Biochemist: The target is an RNA methyltransferase, or possibly one domain of it. Its sequence is: MAYDEGLAERLDSLLIQLPDISTKKMFGGLGYLLAGNMCVGIWKDALIIRVGPEMAEQLLTRPHVRPFDITGRPMKGWAMVMAEGLTEDEQLEAYVDLSVNFVSDLPAK

The starting binder is a nanobody, numbered sequentially rather than by an antibody scheme: QVQLVESGGGLVQAEGSLRLSCLVSGDISRYINWGWYRQAPGKQREFVARINILDLTEYADSVRGRFTISKDNSKKTLYLQMGSLQPEDTAVYYCRLGRRLAYWGQGTQVTVSS

Predicted starting complex, target first:
Amino acid sequence: MAYDEGLAERLDSLLIQLPDISTKKMFGGLGYLLAGNMCVGIWKDALIIRVGPEMAEQLLTRPHVRPFDITGRPMKGWAMVMAEGLTEDEQLEAYVDLSVNFVSDLPAK
Amino acid sequence: QVQLVESGGGLVQAEGSLRLSCLVSGDISRYINWGWYRQAPGKQREFVARINILDLTEYADSVRGRFTISKDNSKKTLYLQMGSLQPEDTAVYYCRLGRRLAYWGQGTQVTVSS
Repeated sequence: MAYDEGLAERLDSLLIQLPDISTKKMFGGLGYLLAGNMCVGIWKDALIIRVGPEMAEQLLTRPHVRPFDITGRPMKGWAMVMAEGLTEDEQLEAYVDLSVNFVSDLPAK
Repeated sequence: QVQLVESGGGLVQAEGSLRLSCLVSGDISRYINWGWYRQAPGKQREFVARINILDLTEYADSVRGRFTISKDNSKKTLYLQMGSLQPEDTAVYYCRLGRRLAYWGQGTQVTVSS
């Protein structure tokens, strides 16, 4: 499977009420866009988050967080959170919120 | 229901330091975000710093490197350690809990003299 459908249901619950949320197939998984900007995604059972370079550096010191590098080299400002770091709903919501905070400040596309 | 009470504000000389505290009453276990905002006279309230349930922190560019946010869950207290204070940091500082449904404190005045 390209992405975990259970994680997608959990993300749908968190994001459904945001204006201008949309989904798109990307990176061989599922992407969620906020006002046309990539925000979060799913690759297999991992959460992909866009948080900016400073937050990404902070995140990479945590257990279960890895560089988002499935395209061959790490993408600056992005991180991948492995399923072990997403067990609790509060963990998932906290990571997603970092992306929503960052992407909400970007110009709409 | 949640209440937030800020303390630790006051008058301080430029280059000085202050530590703000925000005591939260009620159950804080379900809130993922804690933050500090400030409002100078005639200006809109602006973001200063936030910390989430995973202890990840964010800072406004104007305070990065000078201010440190932290929390103590056992004391239900949010802190803002402010160093290298400048007159432009003069404002009422507000504690905030939550994201979409947020609770705010009443504010504590910080005044930095030159």

What is the site like?

Structural biologist: It is mostly helical, with the target's M55, L59, A94 and Y95 forming a hydrophobic patch near its acidic E54, E93 and D97. The nanobody's CDR2 covers the patch, while CDR1 and CDR3 reach D97. Every structure and outcome here is a prediction, with no lab measurement behind it.

Biochemist: The first round mutates the binder with L54->D in CDR2 and R99->F in CDR3. What happens?

Structural biologist: Computed binding goes down sharply, and the nanobody has no reliable placement. L54 lay against the target's A94 and Y95, and R99 formed a salt bridge with its D97. Putting charge on a greasy patch and removing a charge pair could each be costly.

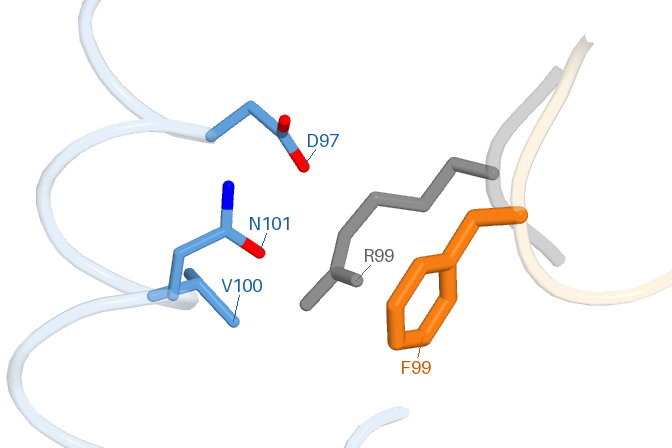
R99->F is overlaid on the earlier pose near the target's D97, V100 and N101, with the old side chain gray, the new one orange and target residues blue. Only one of the repeated predictions is pictured each time, with dashes for its possible hydrogen bonds; a bond that most other predictions lack is treated as absent in the text.

Biochemist: What about R30->K and N33->Y, both in CDR1?

Structural biologist: The modelled interface deteriorates. Neither side chain at 30 holds a lasting contact. N33 hydrogen-bonded to the target's D97, whereas tyrosine only leans against it, so the lost bond is a plausible cause.

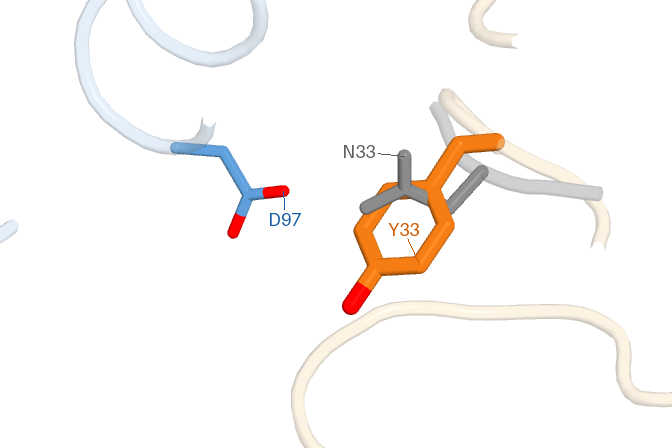
N33->Y is shown beside the target's D97.

Biochemist: And R50->F with L54->M, in CDR2?

Structural biologist: This is expected to be a much weaker binder, with no dependable pose. R50 only grazed the target's N101. Methionine keeps 54 hydrophobic, but may fit A94 and Y95 less well than branched leucine. Either mutation could be responsible.

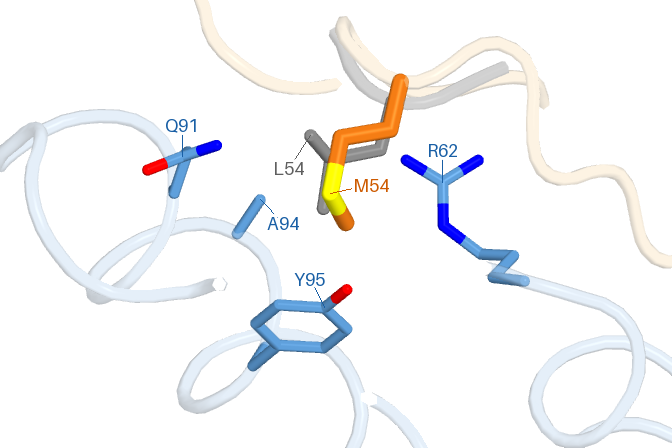
L54->M is shown with the target's R62, Q91, A94 and Y95.

Biochemist: Next come L56->I in CDR2 and R100->G in CDR3.

Structural biologist: The modelled interface improves, and this becomes the working design. Like leucine, I56 touches the target's M55, L59 and R62, but it trades Q58 for L98, a more hydrophobic partner. G100 gives up arginine's contact with the target's Q17, and binder T57 loses its backbone hydrogen bond to Q58. Meanwhile the binder's R50, I53 and E58 settle against N101, E90 and L98, respectively. Better seating of CDR2 may explain the gain, though neither mutation can take sole credit.

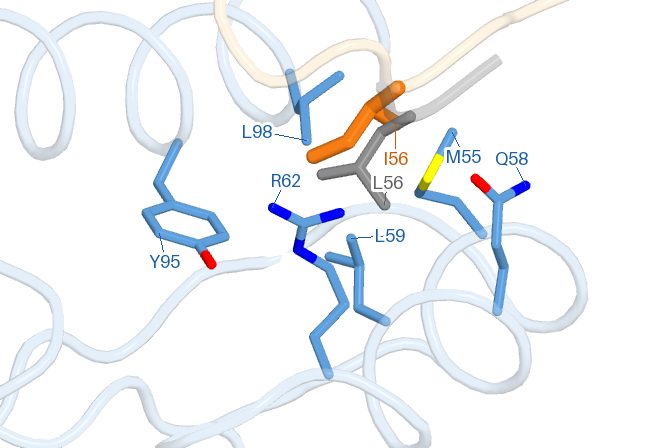
L56->I is shown among the target's M55, Q58, L59, R62, Y95 and L98.

Biochemist: From there, what do N33->Y and I56->L do?

Structural biologist: Computed binding falls steeply, and the pose becomes uncertain. This removes the hydrogen bond to the target's D97 and the isoleucine that reached its L98. Tyrosine 33 and leucine 56 kept a pose together in round two, so the surrounding sequence seems to matter.

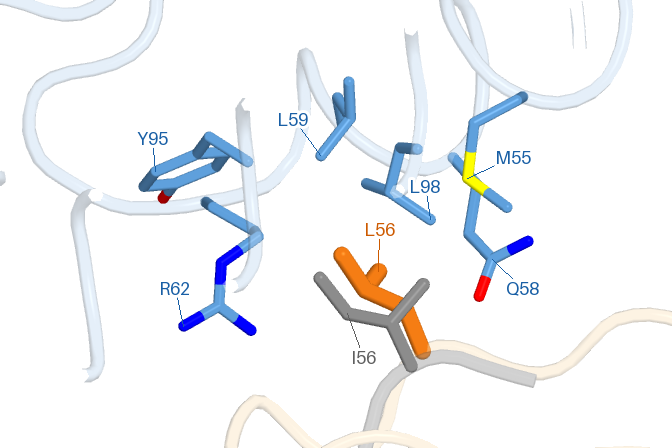
I56->L is shown among the target's M55, L59, R62 and L98.

Biochemist: How about lysines, N33->K and R99->K?

Structural biologist: The result is expected to be a weaker binder. K33 makes a salt bridge with the target's D97, but K99 merely brushes E93 and D97, and binder R50 leaves N101. Moving the bridge apparently doesn't replace the original arrangement, perhaps because arginine's broad head engages a carboxylate better.

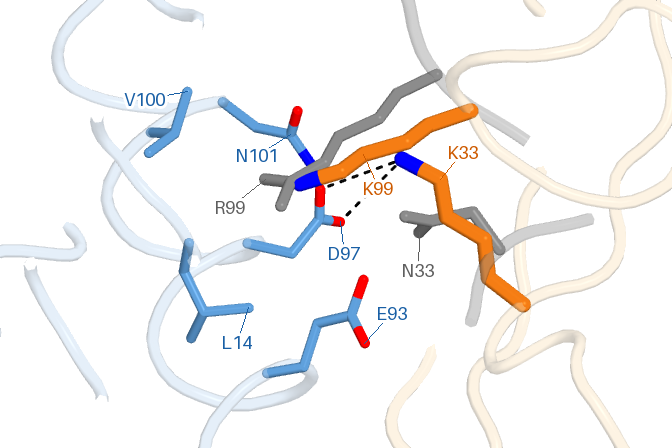
R99->K and N33->K are shown near the target's E93, D97 and N101.

Biochemist: Then I32->F in CDR1, with L54->V?

Structural biologist: The modelled interface deteriorates severely, leaving no trustworthy pose. I32 rested on the target's E93, and L54 on its Q91, A94 and Y95. Phenylalanine may crowd the first spot, or valine may fall short of the second.

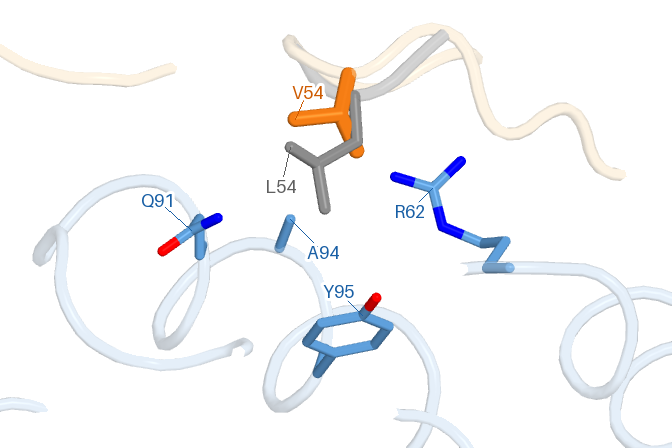
L54->V is shown with the target's Q91, A94 and Y95.

Biochemist: What follows from N33->A and I56->Q?

Structural biologist: A large drop in computed binding, without a settled pose. Alanine cannot supply the side-chain hydrogen bond to the target's D97, and glutamine brings a polar amide to its M55, L59 and L98. Both changes plausibly hurt.

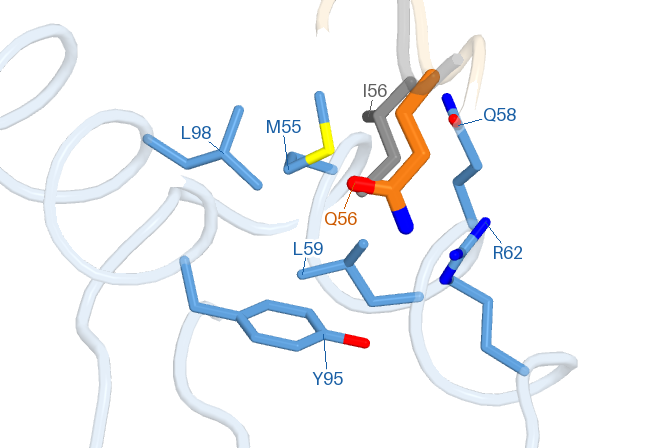
I56->Q is overlaid on the earlier pose near the target's M55, L59 and L98.

Biochemist: And R50->S with R99->Y?

Structural biologist: That variant is expected to be a far weaker binder, and its position is unresolved. R50 lay against the target's N101 and R99 paired with D97. Serine is much shorter and tyrosine is uncharged, so neither is likely to do the same job.

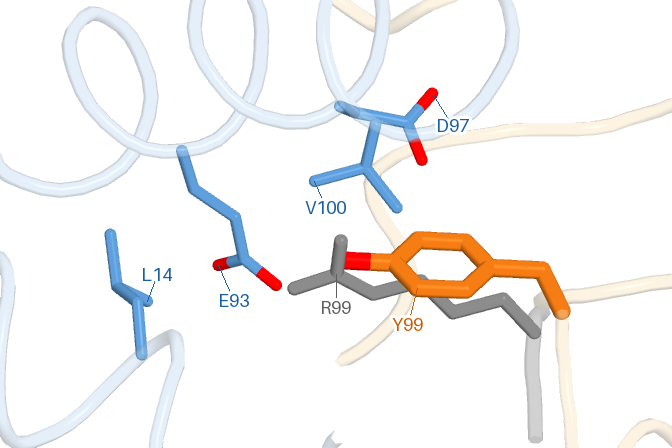
R99->Y is shown with the target's L14, E93, D97 and V100.

Biochemist: Suppose those positions take R50->N and R99->N.

Structural biologist: Computed binding goes down a long way. N99 hydrogen-bonds to the target's D97 in place of the salt bridge, and N50 has no stable partner. Binder T57 regains its backbone bond to the target's Q58, while binder E58 loses L98. A neutral bond seems an incomplete substitute for the charge pair.

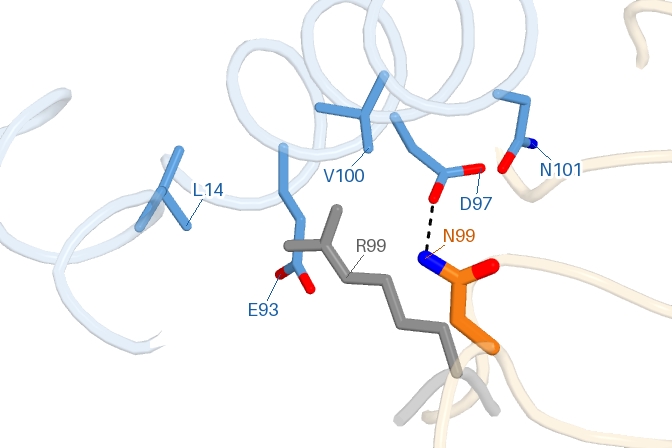
R99->N is shown near the target's E93, D97 and N101.

Biochemist: What about L54->P and T57->H in CDR2?

Structural biologist: Here the modelled interface deteriorates greatly, and no clear pose emerges. T57 only skimmed the target's M55 and Q58. Proline could bend the loop as well as remove leucine's contacts with Q91, A94 and Y95, although histidine may contribute too.

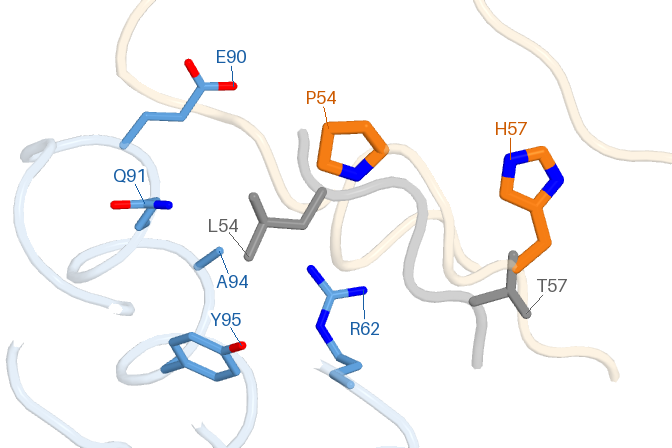
L54->P and T57->H are shown with the target's R62, Q91, A94 and Y95.

Biochemist: And N52->S with I56->V, in the same loop?

Structural biologist: Computed binding drops heavily, and the docking is unreliable. N52 had only glancing contact with the target's A94 and L98, but might support the loop's shape. Valine, one carbon smaller than isoleucine, may underfill the space by M55, L59 and L98.

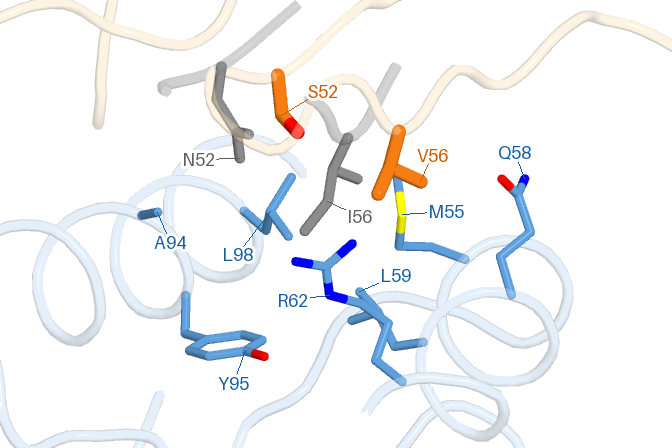
I56->V and N52->S are shown near the target's M55, L59, A94 and L98.

Biochemist: How do R50->T and R99->H fare?

Structural biologist: They give what is expected to be a weaker binder. H99 swaps the salt bridge for a hydrogen bond to the target's D97, and T50 loses N101. Again binder T57 recovers its bond to Q58 and binder E58 leaves L98. The contacts don't explain why this costs less than the two asparagines.

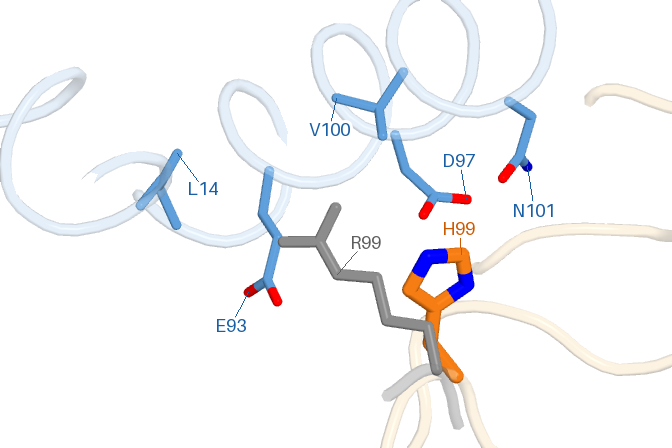
R99->H is shown near the target's E93, D97 and N101.

Biochemist: What happens with I32->E and T57->I?

Structural biologist: Computed binding goes up, and both mutations join the working design. E32 sits near the target's E93, a like-charge pairing that should be unfavorable. However, binder R30 gains a salt bridge with E93, and R99 now touches it too. I57 skims M55 and Q58 as threonine did, and binder E58 loses M55. E32 might help position the arginines, but its effect can't be separated from that of I57.

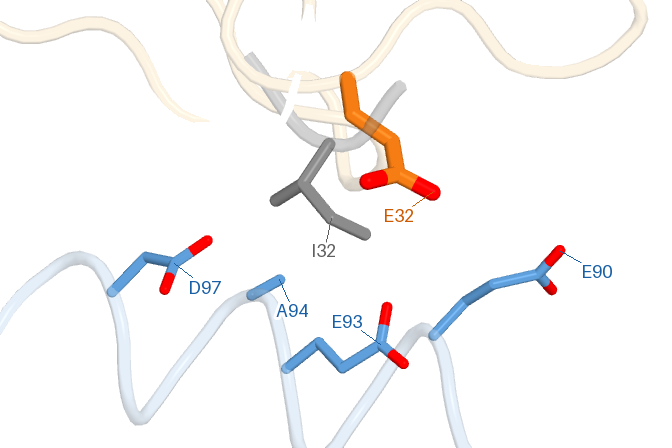
I32->E is shown with the target's E90, E93, A94 and D97.

Biochemist: On that background, N33->R and N52->I?

Structural biologist: The modelled interface deteriorates drastically, with no credible pose. N33 bonded to the target's D97, and N52 lay at the edge of its A94 and L98. Arginine suits an acid in charge, but may be too long with R99 already there, and isoleucine could disturb CDR2.

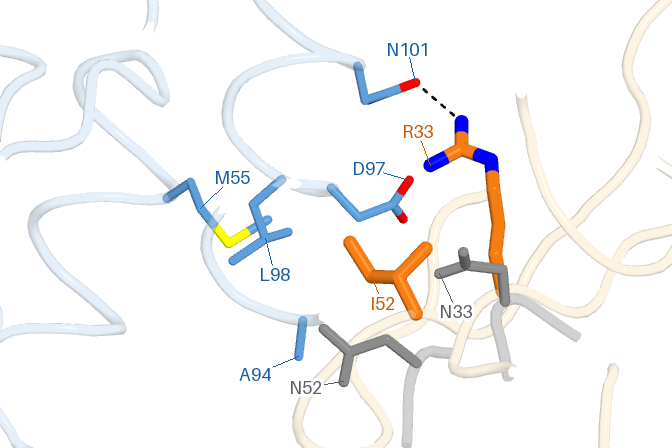
N33->R and N52->I are shown near the target's A94, D97 and L98.

Biochemist: And N52->I with I56->W?

Structural biologist: This too is expected to be a much weaker binder, and it can't be placed with confidence. Tryptophan may be too bulky where I56 met the target's M55, L59, R62 and L98. Since N52->I appears in both this round and the previous one, it could also be the cause.

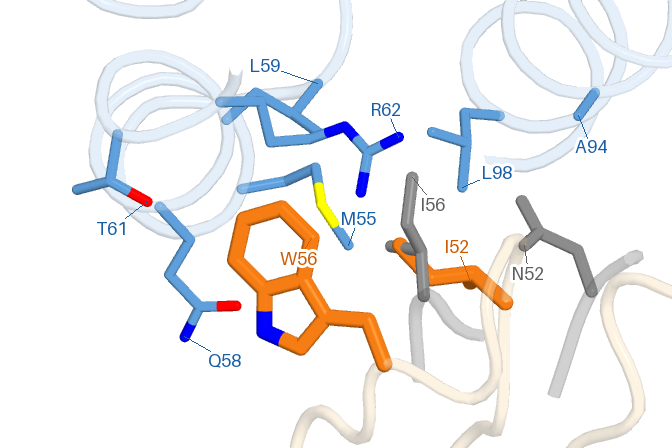
I56->W and N52->I are shown near the target's M55, L59, R62, A94 and L98.

Biochemist: Which design comes out best overall?

Structural biologist: The one from round fourteen, carrying I32->E, L56->I, T57->I and R100->G. It is expected to be a stronger binder than the start, with moderate confidence in its modelled interface. Its sequence is: QVQLVESGGGLVQAEGSLRLSCLVSGDISRYENWGWYRQAPGKQREFVARINILDIIEYADSVRGRFTISKDNSKKTLYLQMGSLQPEDTAVYYCRLGRGLAYWGQGTQVTVSS

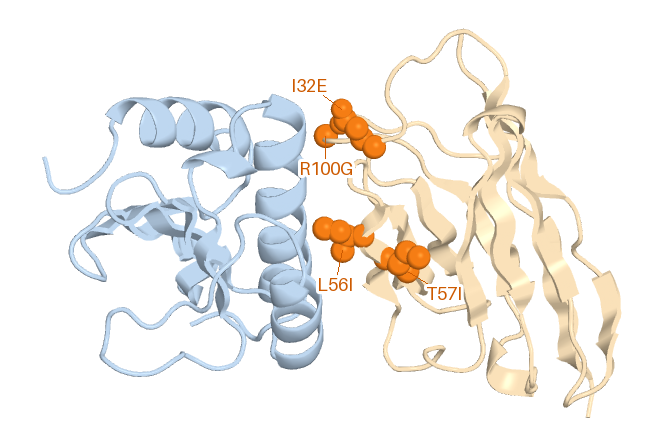
The final complex has the target in pale blue, the binder in pale orange and the side chains that differ from the start as orange spheres.

Biochemist: So what does this target want from a binder?

Structural biologist: The predictions favor medium-sized, branched hydrophobic side chains in CDR2: leucine at 54 against the target's Q91, A94 and Y95, and isoleucine at 56 against its M55, L59, R62 and L98. They also favor partners for the target's acids: N33 and R99 at D97, R30 at E90 and E93, and framework R64 at E54. Binder I53 against the target's E90, and binder E58 against its L98 and N101, complete the interface.

They disfavor changing the size or polarity of binder positions 54 and 56, or replacing N33, R50, N52 or R99. Positions 32, 57 and 100 have room for change. Because the mutations all come in pairs, these preferences for individual positions remain inferences.